The target is a GLPGLI family protein from Muribaculaceae.

Target sequence: MKSILLSLIVLACSMGLNAQLRFSKSERIDISKMNIIYSHSIVDPVLSTEREEYEIMQIGDKYIKYDDYNRFRVDSVMLSVDSTSITFMEHGEIFNRFLPKSEFLIRDMKSNDINFYGKVFIDYYIYTEKLPKIDWTLTSESDTVCGFLCHKAMGRFRGRDWTAWYSEDIPINAGPWKFNGLPGVILRLVDSTGEHEFEAITINGLKFPILLTQSNNRFETNREEYNKSLTEYKMNPSGSIQGTELTPRNADGTEKQLPKRRLFHNPIEKE

Starting minibinder: RSEFVLAVERAFYEVADEYVPEVSLEAKFRALTIVIFWAENSSRQDTFNVMVKLLERLSGGGRPIPEEARRRLRAVVE

Structure prediction before any mutation:
């Protein structure tokens, strides 16, 4: 709440400065040697709705990036565009074709630091954490996922109980989101409530740039504060505007009460 | 998104490109996020008013948008 109000004040001040100073650019930080596309099914039990999203894990020499697949597609199109001359409308047309999400994370495989990149309303954030430890219980149960033999493991991570299916045929300690700690890549991952399910649908060895957008001024924060701010926004987005100079007004000059509108929100991490 | 929200979005793209071309894409996308919020959650008049206000702020507050731009934005919300 406090950071969102401060951000609207900063927007009012910094929009003039940004008008004169900057254009977005992306930095190539690695080249992938393997890419895994996951389908990600999410249930919001409060709204009684379900969404299916697609995410890509790019595994390079130094970094693993876990990103929205539609963001990856936007980035791919943008590589063929002159980023110094693209108009707002041209960029907007690309954005509207794919409707990319804003959250992604990058793991440094040497240090096992995760940089998490997020957005709450109009404000961009970064936080860093160490790759979390997950205590897996391994089982002898097996199945085939995306054409690979997988074994079942169970673990608890940040308020949810998870079942993971990992393949030793791809001996990489990685998985969707922040999941890790198994002797092979996680190709399917389901929480016990059924509210989250990840399943690998494509695995390839194509070489793509792993990109980091340098264009956003990002507020440094921590995981707990970011998750709190995101949840507050998702539960009542009008709260980011109500009481600011942007609030619409009635004919008598009093502030209009903006509608309370809960957005789709059921985070992977409950804790 | 409704057809109204898409029309508002397109109009904001066009007017911003024409009347504040020097403004960074990041600043324009922040403004657009606010415009979309109004288009989804408030009246058409409020949506028009916020588009005008944000475009003038994008220009640094010293340059009112031309009457032609105002008419284009009003036509979308009417």
């Amino acid at each position: 709440m406090k950071s969102i109000l401060l951000s609207l004040i900063v927007l009012a001040c910094s929009m003039g400065l940004n008008a004169q100073l900057r254009f977005s650019k992306s930095e190539r930080i690695d080249i992938s040697k393997m890419n895994i596309i996951y389908s990600h099914s999410i249930v919001d039990p409060v709204l009684s709705t379900e969404r299916e999203e697609y995410e890509i894990m790019q595994i390079g020499d130094k970094y693993i990036k876990y990103d929205d697949y539609n963001r990856f597609r936007v980035d791919s199109v943008m590589l063929s565009v002159d980023s110094t001359s693209i108009t707002f409308m041209e960029h907007g047309e690309i954005f509207n074709r794919f409707l990319p999400k804003s959250e992604f994370l990058i793991r440094d495989m040497k240090s096992n630091d995760i940089n998490f990149y997020g957005k709450v309303f109009i404000d961009y954030y970064i936080y860093t954490e160490k790759l979390p430890k997950i205590d897996w219980t391994l089982t002898s149960e097996s199945d085939t996922v995306c054409g690979f033999l997988c074994h079942k493991a169970m673990g608890r991570f940040r308020g949810r109980d998870w079942t993971a299916w990992y393949s030793e045929d791809i001996p990489i300690n990685a998985g969707p989101w922040k999941f890790n700690g198994l002797p092979g890549v996680i190709l399917r991952l389901v929480d016990s409530t059924g509210e989250h399910e990840f399943e690998a649908i494509t695995i390839n060895g194509l070489k793509f740039p792993i990109l980091l957008t340098q264009s956003n001024n990002r507020f440094e924060t921590n995981r707990e504060e970011y998750n709190k701010s995101l949840t507050e926004y998702k539960m009542n987005p009008s709260g980011s505007i109500q009481g600011t100079e942007l609030t619409p007004r009635n004919a008598d000059g009093t502030e209009k009460q903006l509608p309370k509108r809960r957005l789709f929100h059921n985070p992977i991490e409950k804790e | 998104r409704s057809e109204f929200v898409l029309a508002v979005e397109r109009a904001f793209y066009e007017v911003a490109d024409e009347y504040v071309p020097e403004v960074s894409l990041e600043a324009k996308f922040r403004a657009l996020t606010i415009v979309i919020f109004w288009a989804e959650n408030s009246s058409r008049q409020d949506t028009f008013n916020v588009m005008v206000k944000l475009l003038e702020r994008l220009s640094g507050g010293g340059r009112p948008i031309p009457e032609e731009a105002r008419r284009r934005l009003r036509a979308v919300v009417e």

Every statement about binding here comes from a prediction of the interface, so structures and outcomes alike are computed, not measured.

What happens with L25F, in the binder's second helix?

Result: The replacement is predicted to boost binding. Leucine rests against target F23, F88 and H91. Phenylalanine keeps those partners, reaches target R22, I86 and T87, and makes a backbone-to-backbone hydrogen bond with R22. The larger ring probably fills this site better, outweighing the contacts lost at binder V23, S24 and L32. This variant becomes the working design.

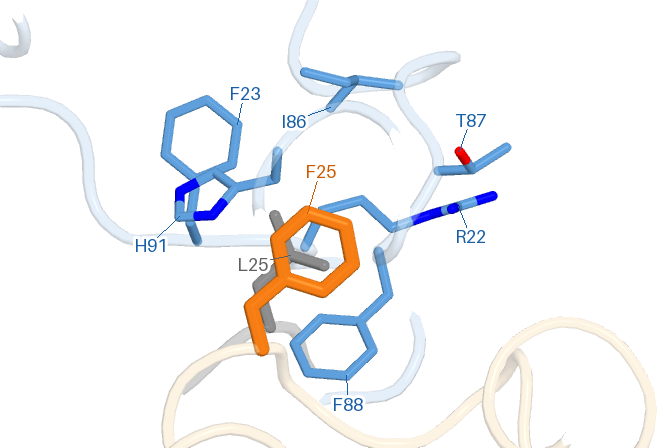
L25F beside target R22, F23, I86, T87, F88 and H91, with the old side chain gray, the new one orange and target residues blue. In every panel, a dashed line is a polar contact in that particular model; the text goes by what most predictions agree on, which may be fewer bonds.

What about combining T33M in helix 2, S43V in a loop and L58W in helix 3?

Result: Computed binding goes down sharply, and the variant cannot be placed reliably. Binder T33 normally lies against target F121 and I122, S43 grazes target K256, and L58 has no consistent partner. Methionine may crowd a snug site, but any of the replacements could be responsible. None is kept.

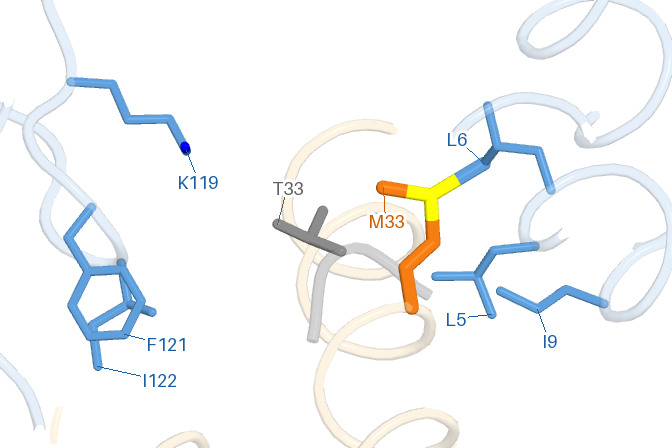
T33M with target L5, L6, I9, K119, F121 and I122.

How does Y13F, which removes a hydroxyl from helix 1, fare?

Result: It comes out far behind in the prediction, with no dependable binding arrangement. Tyrosine contacts target F88, M89 and G92, as phenylalanine should also be able to do, so the contacts do not explain the loss. Y13 stays.

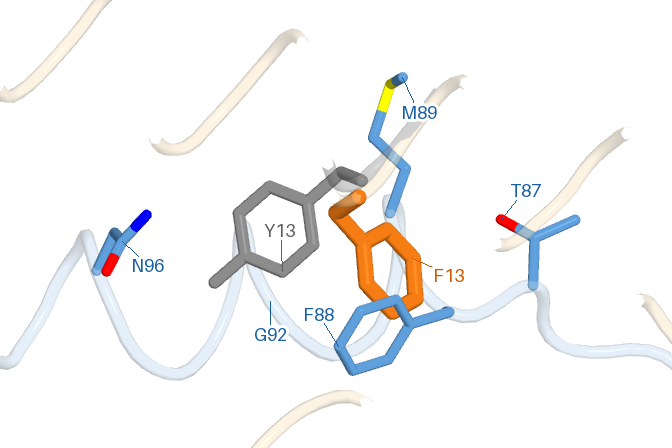
Y13F, overlaid on the working design's pose, near target T87, F88, M89, G92 and N96.

What if E22K in a loop comes with F37E in helix 2 and D46L in helix 3?

Result: The set is predicted to destabilize the complex greatly and is dropped. No trustworthy structure emerges, but the old contacts suggest reasons. F37E puts a charge where a ring meets target P237, S238 and I241, while D46L removes the charge that pairs with target K256. Their effects cannot be separated from that of E22K, at a position with no regular contact.

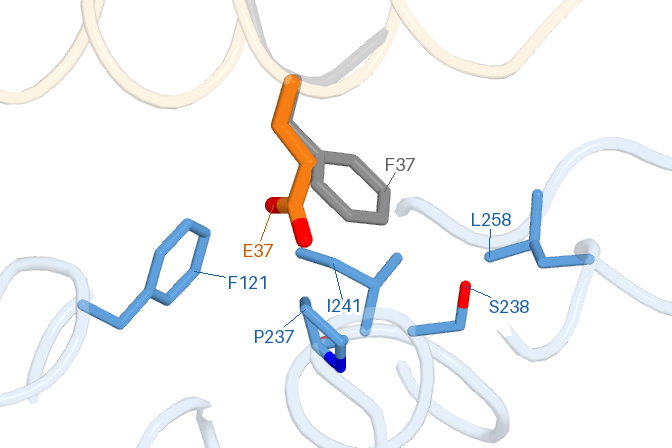
F37E, overlaid on the working design's pose, among target F121, P237, S238, I241 and L258.

What comes of pairing F12V in helix 1 with R57K in helix 3?

Result: Computed binding is about unchanged. The smaller valine loses contact with target F88, and lysine trades arginine's salt bridge to target E245 for contact with target L5 and I9. Binder E26 and A27 also meet target L11, and E26 hydrogen-bonds to target N217. Gains may offset losses, and the working design stands.

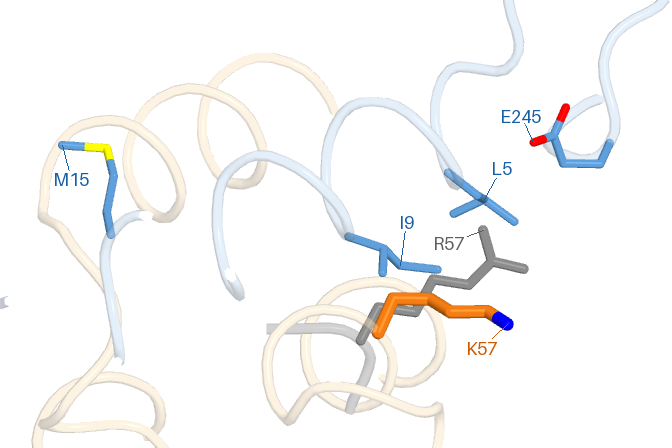
R57K with target L5, I9, M15 and E245.

And R10K and E14V in helix 1, together with V23I in a loop?

Result: These are expected to hurt badly, and the binder's placement becomes uncertain. Beforehand, binder R10 brushes target M89 and E93, E14 leans on M89, and V23 has no steady partner. Valine suits helices less well than glutamate, which may contribute, though no replacement is tested alone. All are discarded.

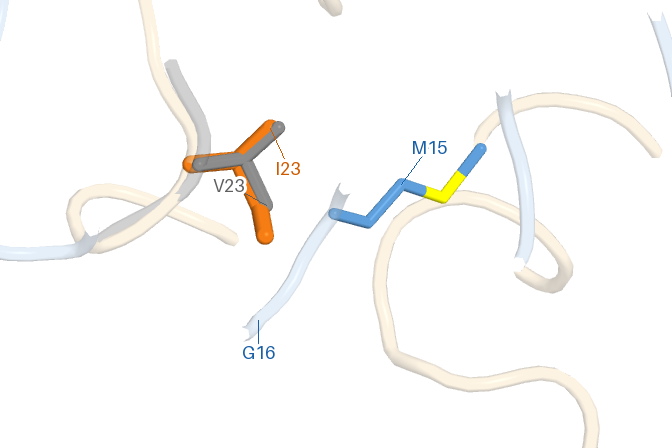
V23I, overlaid on the working design's pose, near target M15 and G16.

What does L6R do in helix 1?

Result: The prediction is essentially level. Neither leucine nor arginine holds a contact with the target, which probably explains why the added charge matters so little. The working design keeps L6.

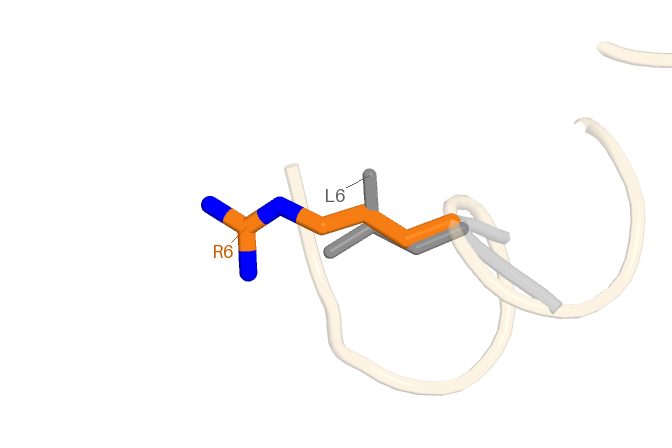
L6R, with no target residue near enough to be drawn.

How does the complex respond to a larger ring in helix 2, F37W?

Result: Tryptophan is predicted to diminish binding severely, leaving no reliable pose. Phenylalanine fits against target P237, S238 and I241, and the bulkier indole may not. Together with the variant containing F37E, this suggests a site sensitive to both size and polarity. F37 remains.

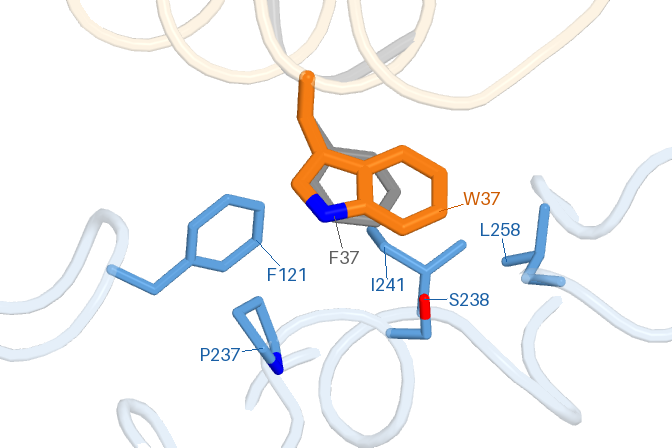
F37W, overlaid on the working design's pose, among target F121, P237, S238, I241 and L258.

What if Y13F is accompanied by E9Q, also in helix 1?

Result: The pair comes out behind in the prediction and is set aside. Glutamine preserves the hydrogen bond to target N96, phenylalanine still meets target F88, M89 and G92, and binder W38 gains contact with target T247. These contacts offer no clear reason for the decline.

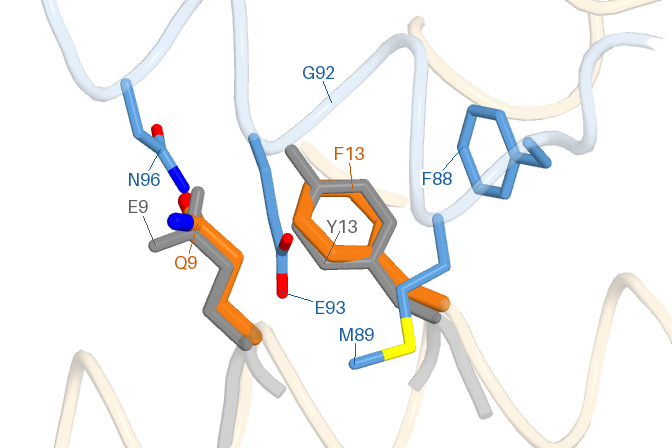
Y13F and E9Q with target F88, M89, G92, E93 and N96.

Where does W38H, in helix 2, leave the design?

Result: Computed binding goes down. Tryptophan lies against target I241, L246 and P248, whereas histidine hydrogen-bonds to the L246 backbone, and the binder sits differently. That polar bond apparently does not repay the lost nonpolar contact, and the replacement is not adopted.

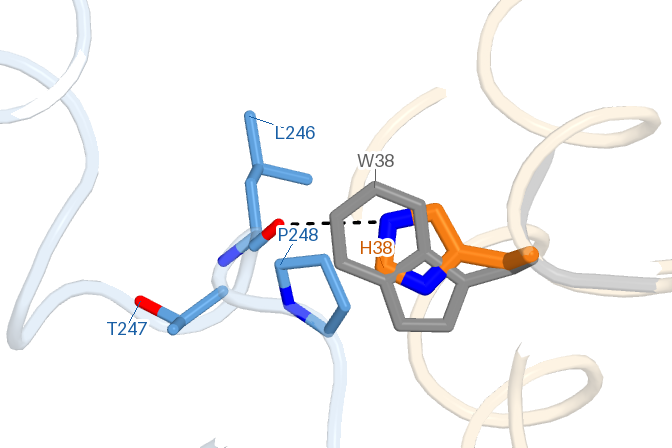
W38H, with the old binder overlaid on the new pose, beside target L246, T247 and P248.

What about W38I at the same position, with V50M in helix 3?

Result: This pair is predicted to stabilize the complex greatly. Isoleucine retains only target P248 among tryptophan's partners, while methionine reaches target L246 from a position where valine has no lasting contact. The new side chains may cover this nonpolar patch more comfortably, although neither can be credited alone. Binder F29 loosens its contact with target F88 and H91. Both replacements enter the working design.

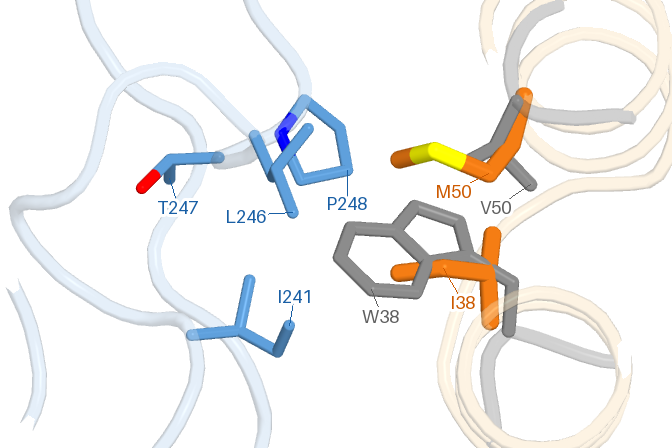
W38I and V50M with target I241, L246, T247 and P248.

What follows from E9I in helix 1, plus I38Y and N41Q in helix 2?

Result: The variant falls far behind in the prediction. Isoleucine cannot keep the side-chain hydrogen bond to target N96. Tyrosine touches target I241 and P248 and hydrogen-bonds to the L246 backbone, while glutamine exchanges asparagine's contact with target P259 for a hydrogen bond to target R261. The lost bond or renewed bulk at binder position 38 may be the cost. Nothing is carried forward.

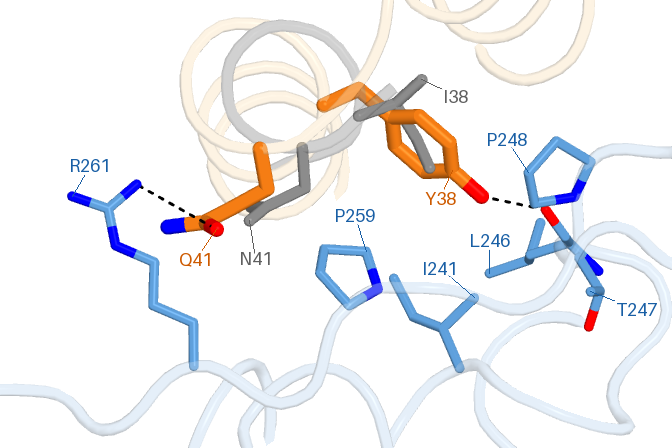
I38Y and N41Q with target I241, L246, T247, P248, P259 and R261.

How do F29Y in helix 2, L55F in helix 3 and R72T in helix 4 fare together?

Result: They are expected to help, and all join the working design. F29 only skims target F88, K119 and Y124. Tyrosine settles against target F88 and H91, hydrogen-bonding to H91 and the G92 backbone, and binder Y13 gains a hydrogen bond to target N96. Binder positions 55 and 72 have no persistent target contact before or after, so F29Y is a plausible contributor, though its effect is not isolated.

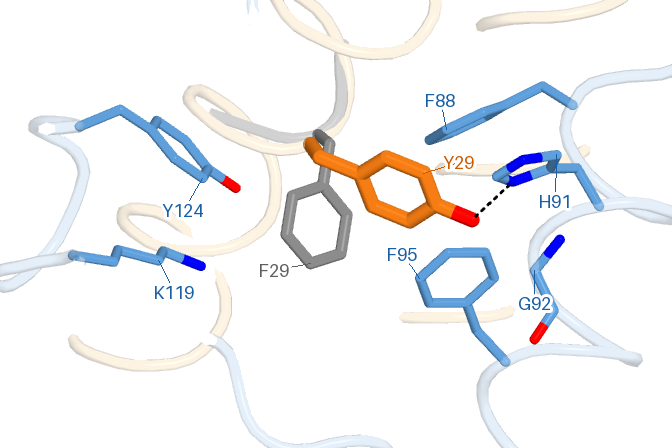
F29Y with target F88, H91, G92, F95, K119 and Y124.

What does Y13F do in this working design?

Result: Computed binding holds about steady. The ring still meets target F88, M89 and G92 but loses the hydrogen bond to N96. New hydrogen bonds, from binder E26 to target S24 and from binder N41 to target R261, may compensate. The contacts leave unexplained why the same replacement is so costly earlier. Y13 is retained.

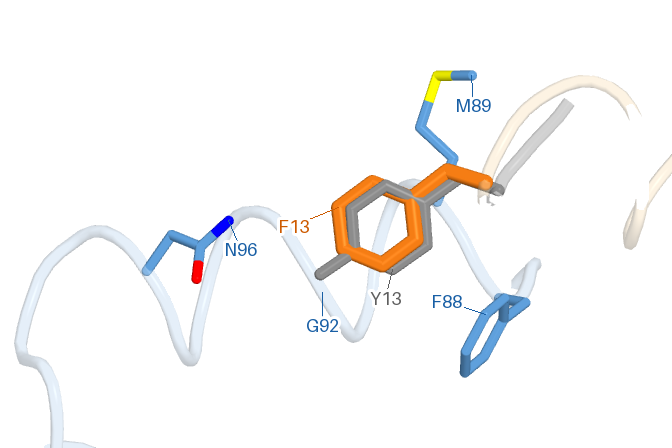
Y13F with target F88, M89, G92 and N96.

The best design overall carries L25F, F29Y, W38I, V50M, L55F and R72T. It comes out far ahead of the start in the prediction, with a confidently modelled interface.

Final sequence: RSEFVLAVERAFYEVADEYVPEVSFEAKYRALTIVIFIAENSSRQDTFNMMVKLFERLSGGGRPIPEEARRTLRAVVE

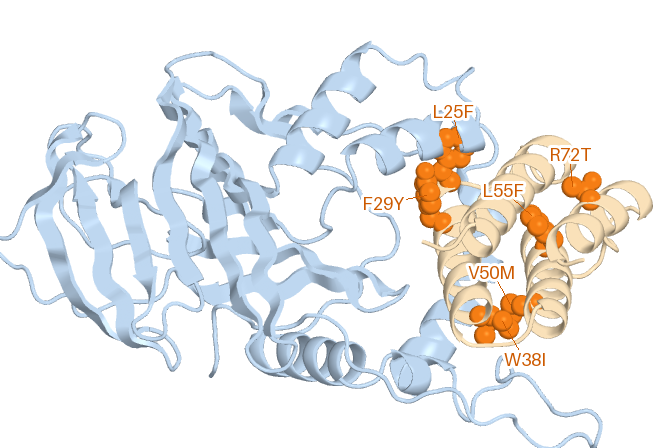
The final complex, with the target pale blue, the binder pale orange and side chains that differ from the start as orange spheres.

So what does this target want from a binder? Around target F88, M89 and H91, the predictions favor aromatic side chains: phenylalanine at binder position 25, the one gain traced to a single replacement, and tyrosines at 13 and 29 that combine ring contact with hydrogen bonds. Polar residues border this cluster, with binder E9 bonding to target N96, R10 pairing with target E93, and D17 bonding to the backbone of target F88 and M89.

Farther along, binder T33 and I34 cover target F121 and I122. The predictions favor phenylalanine at binder position 37 against target P237 and I241, and the nonpolar pair I38 and M50 against target P248 and L246. Binder D46 and R57 add salt bridges to target K256 and E245, although the latter appears replaceable.

The predictions disfavor tryptophan at binder position 37 and histidine at 38, and removing the Y13 hydroxyl is neutral at best. With less certainty, because they come in combinations, they also argue against T33M, F37E, I38Y and nonpolar replacements of binder E9, E14 or D46. An added hydrogen bond is no guarantee: both variants that bond from position 38 to the target L246 backbone come out behind in the prediction.